The target is a DUF2796 domain-containing protein from unclassified Limnohabitans.

Target sequence: MKFFLTPIRAVLISVLSASWAMPALAQHSHGKGSLQLSLNGDVLQGQWTMPMEALLGFEHLPKNAAQTDAMNQLQKSLQNASYFIELPTESKCQQLEAKAQSDMFQGIKGKGHSDLNYEFKFKCANPQMLTKFEFPFFKSHIRSKQLKLEWVSQGSQKSATVRSSKPTFSP

Starting nanobody, numbered sequentially along its chain: QVQLQESGGGLVQAGGSLRLSCAVSGITVSDYRMYWYRQAPGKQRELVAIILRNGFKVYADSAKGRFTISRDNTKNTVYLQMDNLKPEDTAVYYCNAARVYGDYWGQGTQVTVSS

Structure prediction before any mutation:
């Protein structure tokens, strides 16, 4: 981020002990999610899994107003899948569904990691125009660094790593 | 050249309203995600509102119910209608247009809300 860089005061967080004292972070993929995309006829569907820490900056239940606001904003934003993934205008896709699930949204206090599980579907009048996807969510969620993406369509399968520095995928 | 020019800021009493405009040249606003951000002195820039390419609108909780983002494709302009303004809304407001290949910012317009 050009305009989303954290303040220089992040230097105060550079205490030496942080790098080796985080075995739980080693188990949790740092800013890494997965995305399965499939095109079957004119229906594009996806399943996105992402650590809630990569989206919110925390993965416990909110402890203050700012954390509550961040969680509420995330839930509202995900009602539209175009917040996460943008499709070519020429494909003329309409959202059929978008479902965001996490224990945190339900007020469930867990121990360890919390994930977002996000399912969505589009019906596309011109599915042949699905030639490039953009992932705008990276701009709003700077802790999110990459997606491991699996693409499946009729007669085609492709894997890719989509990074926040180049947030696109071409099937 | 891409230019984003904000206008409509100024001094207003608490409870009042302002309409910010972002006039855009060099790109088509409907081809970009359009954002409003604000930054108060000594604070980090924060999101206020988004209008996605498909017209879906997103608001920060601090803006919800009081602010409205909109887009006029014939004038190539994005607006932020701000109602029931509070002193804590005092900030420089920035318009931003973003795609994979372009991330453009305006110079900002000052909004000052007096109590």
């Amino acid at each position: 981020m050009k305009f989303f860089l954290t303040p220089i005061r992040a230097v105060l967080i550079s205490v030496l002990s942080a790098s080796w004292a985080m075995p739980a972070l080693a188990q949790h993929s740092h800013g890494k999610g997965s995305l399965q995309l499939s095109l079957n006829g004119d229906v594009l569907q996806g399943q996105w899994t992402m650590p809630m820490e990569a989206l919110l900056g925390f993965e416990h239940l909110p402890k203050n107003a700012a954390q509550t606001d961040a969680m509420n904003q995330l839930q509202k934003s995900l009602q539209n899948a175009s917040y996460f993934i943008e499709l070519p205008t020429e494909s003329k896709c309409q959202q059929l569904e978008a479902k965001a699930q996490s224990d945190m949204f339900q007020g469930i206090k867990g121990k360890g990691h919390s994930d977002l599980n996000y399912e969505f579907k589009f019906k596309c009048a011109n599915p042949q125009m699905l030639t490039k996807f953009e992932f705008p969510f990276f701009k709003s969620h700077i802790r999110s660094k990459q997606l491991k993406l699996e693409w499946v369509s009729q007669g085609s399968q492709k894997s890719a790593t989509v990074r926040s520095s180049k947030p696109t995928f071409s099937p | 050249q891409v230019q984003l020019q904000e206008s409509g800021g100024g001094l207003v009493q608490a409870g009042g309203s302002l309409r910010l405009s972002c006039a855009v040249s060099g790109i088509t606003v409907s081809d970009y995600r359009m954002y409003w951000y604000r930054q108060a002195p000594g604070k980090q820039r924060e999101l206020v509102a988004i209008i996605l390419r498909n017209g879906f609108k997103v608001y920060a909780d601090s803006a919800k119910g009081r602010f409205t983002i909109s887009r006029d494709n014939t004038k190539n302009t994005v607006y932020l209608q701000m109602d029931n303004l509070k002193p804590e809304d005092t900030a420089v407001y920035y318009c931003n247009a973003a795609r994979v290949y372009g991330d453009y910012w305006g110079q900002g317009t000052q909004v000052t809300v007096s109590s």

Every structure and every change in binding described here is computed, not measured.

Would the nanobody mutations Y35->W and D103->H help or hurt the interaction with the target?

Prediction: They hurt badly, so the starting nanobody remains the parent, the best design so far. In it, Y35 packs against target K139 while D103 forms a salt bridge to that lysine. The variant cannot be placed reliably, but losing the negative charge and enlarging the ring may disturb this arrangement.

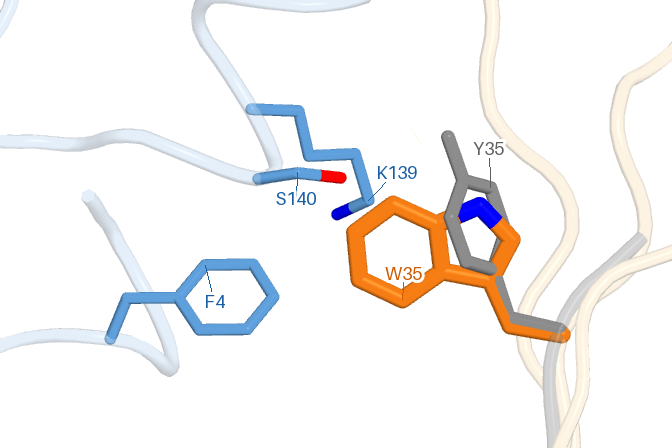
Y35->W on the parent's pose, with the old side chain gray, the new one orange, and target F4, K139 and S140 blue. Throughout, dashed lines are the polar contacts of just the one model drawn; the description keeps to bonds found in a majority of the models.

Does the design with V58->T and Y101->F lose affinity for the target?

Prediction: No, it gains modelled affinity and becomes the parent. Position 58 trades target Y83 for S140, a plausible neighbor for polar threonine. Y101 only grazes target K132, whereas F101, without the hydroxyl, packs against both P88 and K132. The pose shifts: the binder's CDR2 loop loses contacts with target N80 and S82, while its V100 gains target E86, L87 and P88. Closer nonpolar packing may explain the gain, though neither mutation is isolated.

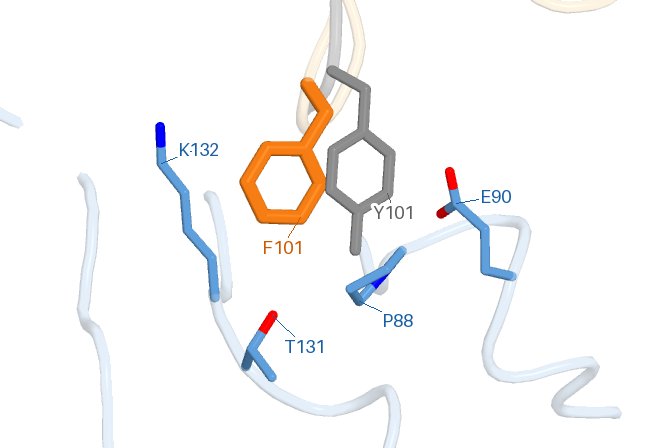
Y101->F in the new pose, near target P88, E90, T131 and K132.

True or false: with N54->D and V100->I, the nanobody is expected to bind less well than the parent.

Prediction: True, far less well. D54 turns a glancing contact with target N80 into a hydrogen bond. I100 gains target F133 and backbone hydrogen bonds to E86 and E134, but gives up valine's packing on L87 and E134. These exchanges do not readily explain so large a drop.

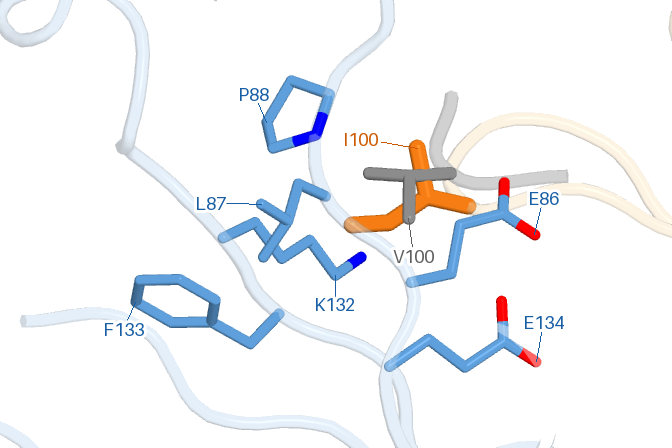
V100->I among target E86, L87, P88, K132, F133 and E134.

Would the design with R33->N and F56->V outcompete the parent for the target?

Prediction: No, it is expected to lose heavily. The parent's R33 forms salt bridges with target E86 and E134 and rests against P136, while its F56 lies against target S77. No dependable pose emerges, but short, neutral asparagine cannot replace those bridges, and valine has less reach than phenylalanine.

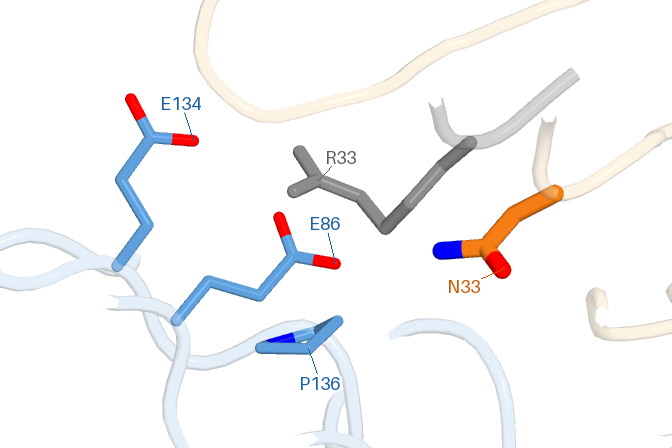
R33->N beside target E86, E134 and P136.

Evaluate F56->I with V100->Y: better binder, worse binder, or equivalent?

Prediction: A much worse binder in the model, with no trustworthy placement. In the parent, F56 meets target S77, and V100 nestles among target E86, L87, P88, K132 and E134. Tyrosine may be too large for that space, although I56 could share the blame.

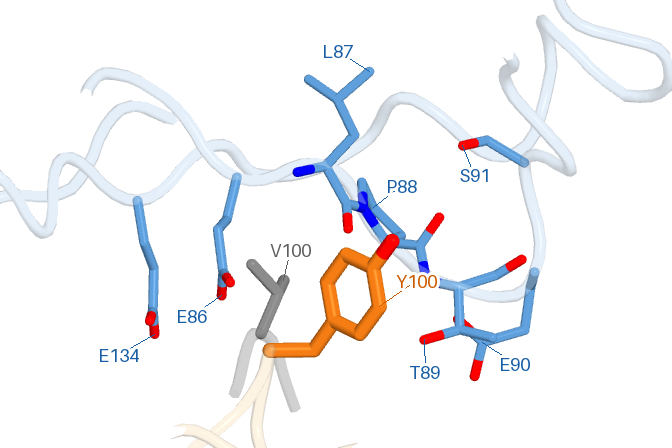
V100->Y on the parent's pose, near target E86, L87, P88 and E134.

Should I prioritize T58->L with F101->Y when choosing which binders to make?

Prediction: No, computed binding falls sharply, and the new contacts are uncertain. Leucine removes a hydroxyl beside target S140, while tyrosine restores one near target P88 and K132. The starting nanobody docks with Y101, so that residue alone seems an incomplete explanation.

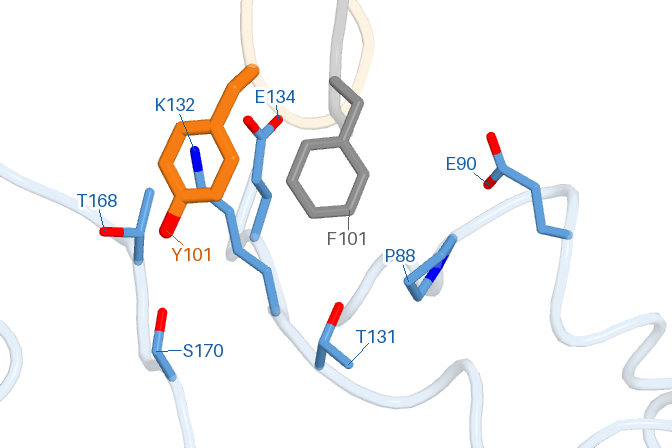
F101->Y on the parent's pose, near target P88, K132 and E134.

Would K57->H and V100->K help or hurt the interaction?

Prediction: They hurt greatly, leaving the pose unresolved. The parent's K57 only brushes target Q73, whereas its V100 is closely surrounded. A long, charged lysine may fit poorly beside target P88 and K132, despite the glutamates nearby.

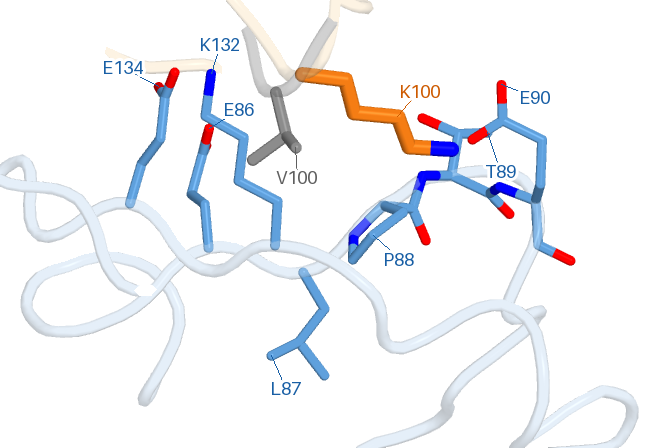
V100->K on the parent's pose, among target E86, P88, K132 and E134.

Does the design with T58->H and F101->M lose affinity?

Prediction: Yes, much of the modelled affinity is lost. Histidine brings a bulkier group to where T58 meets target S140, and flexible methionine replaces the flat ring against target P88 and K132. Either could spoil the fit, but there is no reliable structure to tell which.

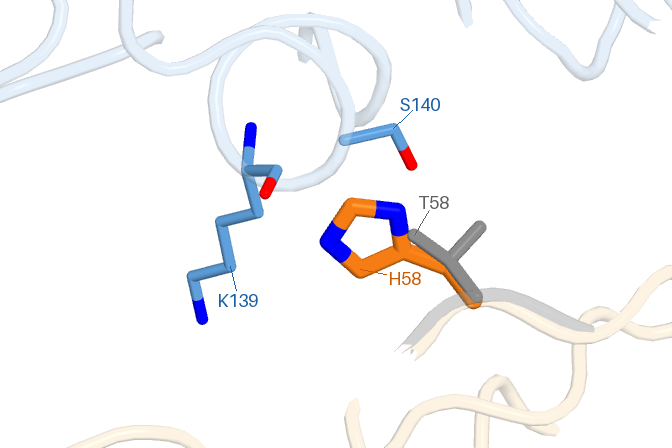
T58->H on the parent's pose, beside target K139 and S140.

True or false: with R99->S and V100->F, the nanobody is expected to bind less well than the parent.

Prediction: True, predicted binding weakens. Position 99 makes only marginal contact before and after. In a shifted pose, F100 keeps target K132 and E134 and reaches T168, but lacks valine's packing on E86, L87 and P88. Binder F101 also leaves target P88, and binder Y37 loses its hydrogen bond to target K139. New contacts from binder L47, L52 and R53 apparently do not compensate.

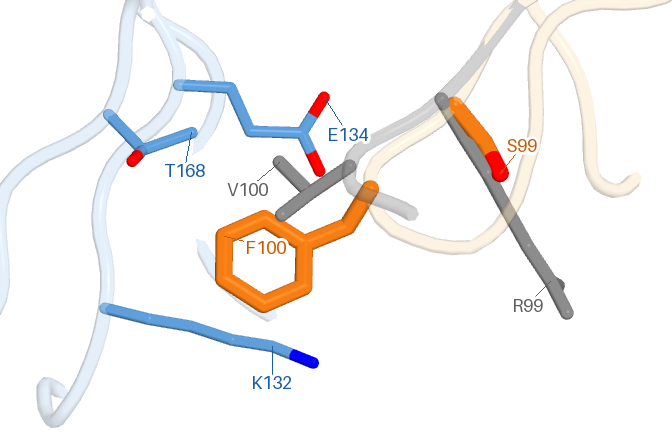
V100->F and R99->S in the new pose, near target K132, E134 and T168.

Would the design with N54->D and F56->L outcompete the parent?

Prediction: Yes, it is expected to, and it becomes the new parent. D54 hydrogen-bonds to target N80, which N54 scarcely reaches. L56 keeps the contact with target S77 and adds Y83, whose ring suits a nonpolar side chain. N54->D also appears in the losing design with V100->I, so its hydrogen bond does not guarantee a gain; the accompanying mutation matters.

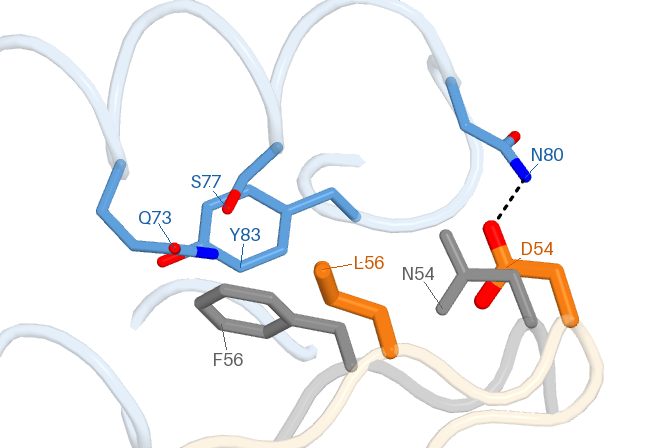
F56->L and N54->D beside target Q73, S77, N80 and Y83.

Evaluate L52->F with R99->H: better binder, worse binder, or equivalent?

Prediction: A far worse binder by computation, with no convincing pose. The parent's L52 sits against target Y83, where phenylalanine may be crowded. Its R99 only skims target E86, T89 and E134, but mostly neutral histidine could forfeit some attraction to that acidic patch.

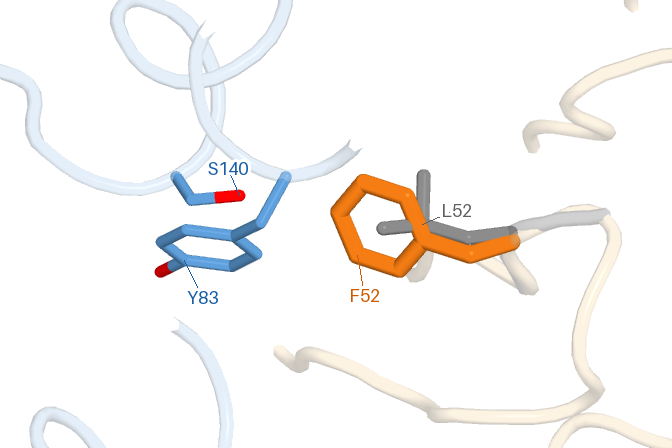
L52->F on the parent's pose, near target Y83 and S140.

Should I prioritize making the design with D54->L and V100->K?

Prediction: No, expected binding drops steeply. Leucine's side chain cannot keep the hydrogen bond to target N80, and lysine again replaces the compact valine beside target L87 and P88. Neither design containing K100 docks reliably, which casts suspicion on it without isolating its effect.

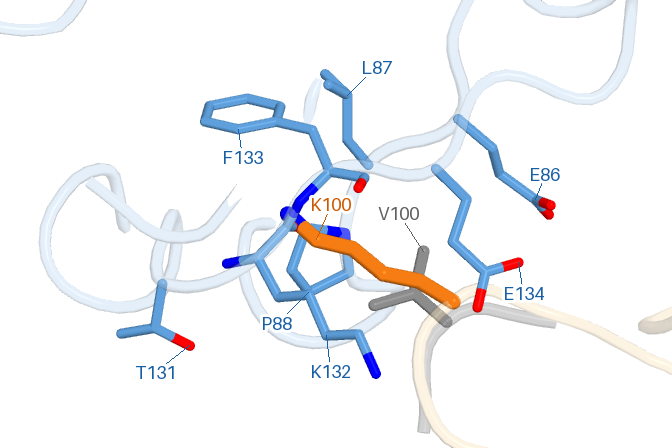
V100->K on the parent's pose, among target L87, P88, K132 and F133.

Would L52->Y and R53->K help or hurt the interaction?

Prediction: They hurt severely, and the placement becomes uncertain. Another large ring replaces the leucine against target Y83, again suggesting crowding. The parent's R53 both packs against target E86 and forms a salt bridge with it. Lysine keeps the charge but lacks arginine's broad, flat tip, which may matter here.

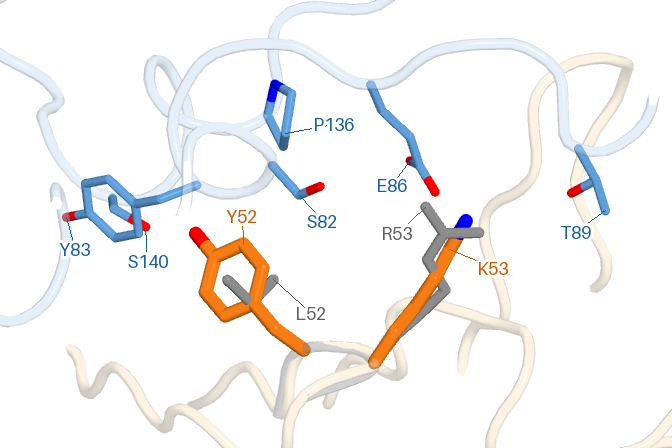
L52->Y and R53->K on the parent's pose, near target S82, Y83, E86 and T89.

Does the design with Y35->K and L56->F lose affinity?

Prediction: Yes, the computed loss is large, and no firm pose is found. Replacing the ring against target K139 with another lysine could cause repulsion. Restoring F56 may also sacrifice leucine's contact with target Y83, although earlier parents accommodate phenylalanine.

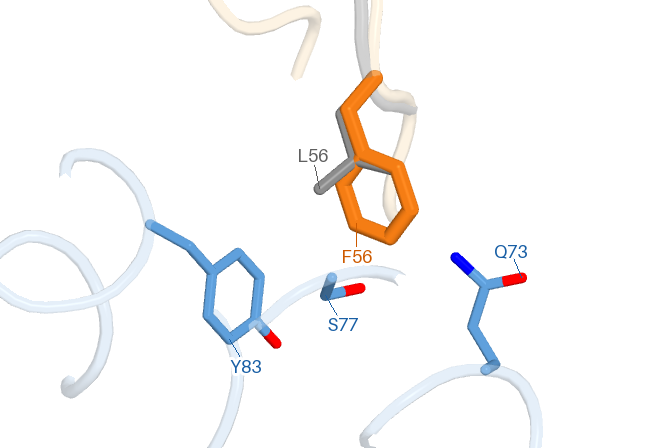
L56->F on the parent's pose, beside target Q73, S77 and Y83.

True or false: with D54->N and R99->K, the nanobody is expected to bind less well than the parent.

Prediction: True, by a wide margin, and it cannot be positioned with confidence. The hydrogen bond from D54 to target N80 may be lost. Yet earlier parents carry N54, and lysine preserves the charge of the lightly engaged R99, so the contacts leave the size of this drop unexplained.

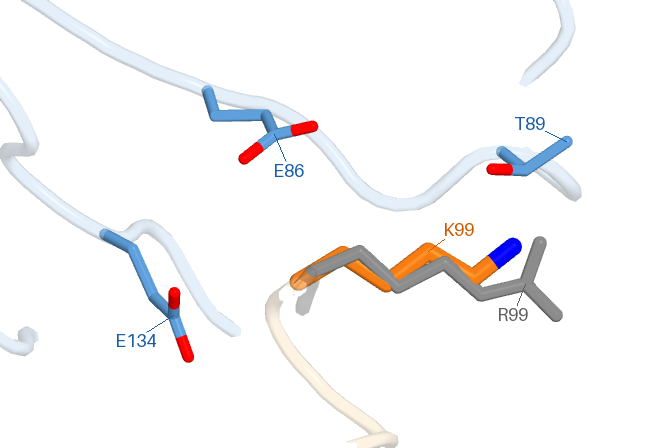
R99->K on the parent's pose, near target E86, T89 and E134.

Would the design with R33->N and R99->K outcompete the parent?

Prediction: No, it is expected to fall far behind. Its contacts cannot be assigned, but N33 lacks the charge needed for salt bridges to target E86 and E134. Keeping a positive charge at binder position 99, on the fringe of that patch, appears insufficient.

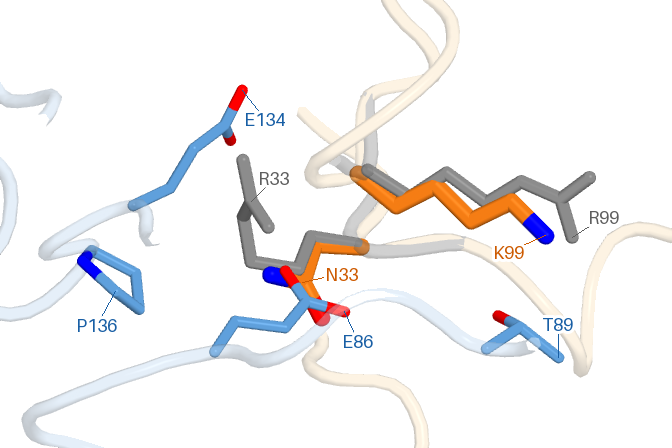
R33->N and R99->K on the parent's pose, near target E86, T89, E134 and P136.

Evaluate R33->Q with Y35->Q: better binder, worse binder, or equivalent?

Prediction: A much worse binder as modelled, without a credible pose. Glutamine can form hydrogen bonds, but offers neither R33's charge for target E86 and E134 nor Y35's ring for target K139. Either loss could be responsible.

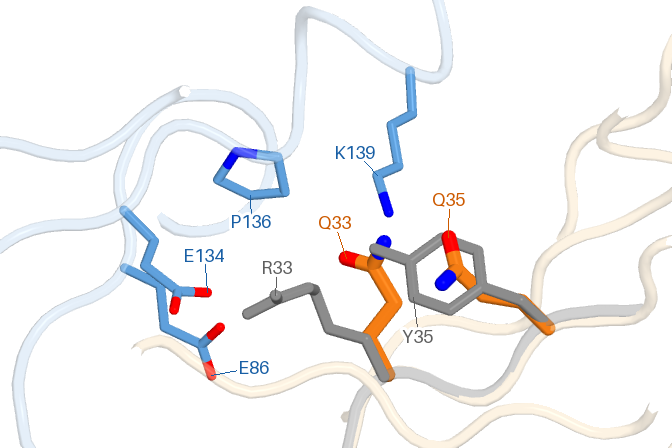
R33->Q and Y35->Q on the parent's pose, near target E86, E134, P136 and K139.

The best design overall carries N54->D, F56->L, V58->T and Y101->F. Its predicted binding is far better than the starting nanobody's, with moderate confidence in the interface.

Final sequence: QVQLQESGGGLVQAGGSLRLSCAVSGITVSDYRMYWYRQAPGKQRELVAIILRDGLKTYADSAKGRFTISRDNTKNTVYLQMDNLKPEDTAVYYCNAARVFGDYWGQGTQVTVSS

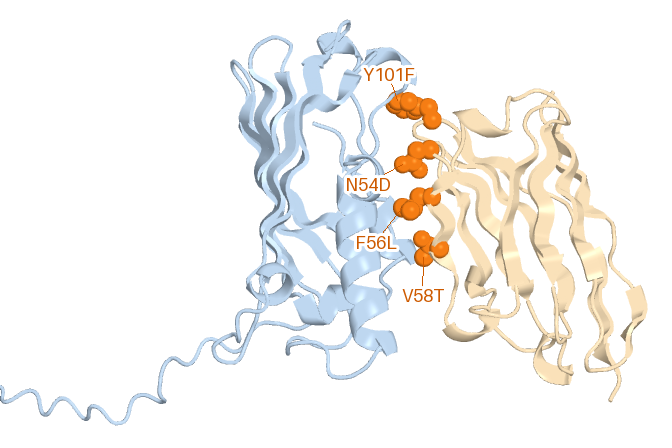
The final complex, with the target pale blue, the binder pale orange, and side chains that differ from the start as orange spheres.

The predictions favor a binder that meets the target's acidic patch with arginines: R33 for target E86 and E134, and R53 for target E86. They also favor surrounding target K139 with the binder's aromatic Y35, nonpolar L47 and I50, and hydrogen-bonding Y37.

In CDR2, the preferred side chains are modest in size: leucines at 52 and 56 against target Y83, aspartate at 54 for target N80, and threonine at 58 beside target S140. In CDR3, compact V100 and aromatic F101 cover the surface around target P88 and K132.

The predictions discourage neutralizing binder position 33, replacing Y35, putting rings at 52, and enlarging 58 or 100. Because every design changes two residues together, these preferences for single positions remain inferences.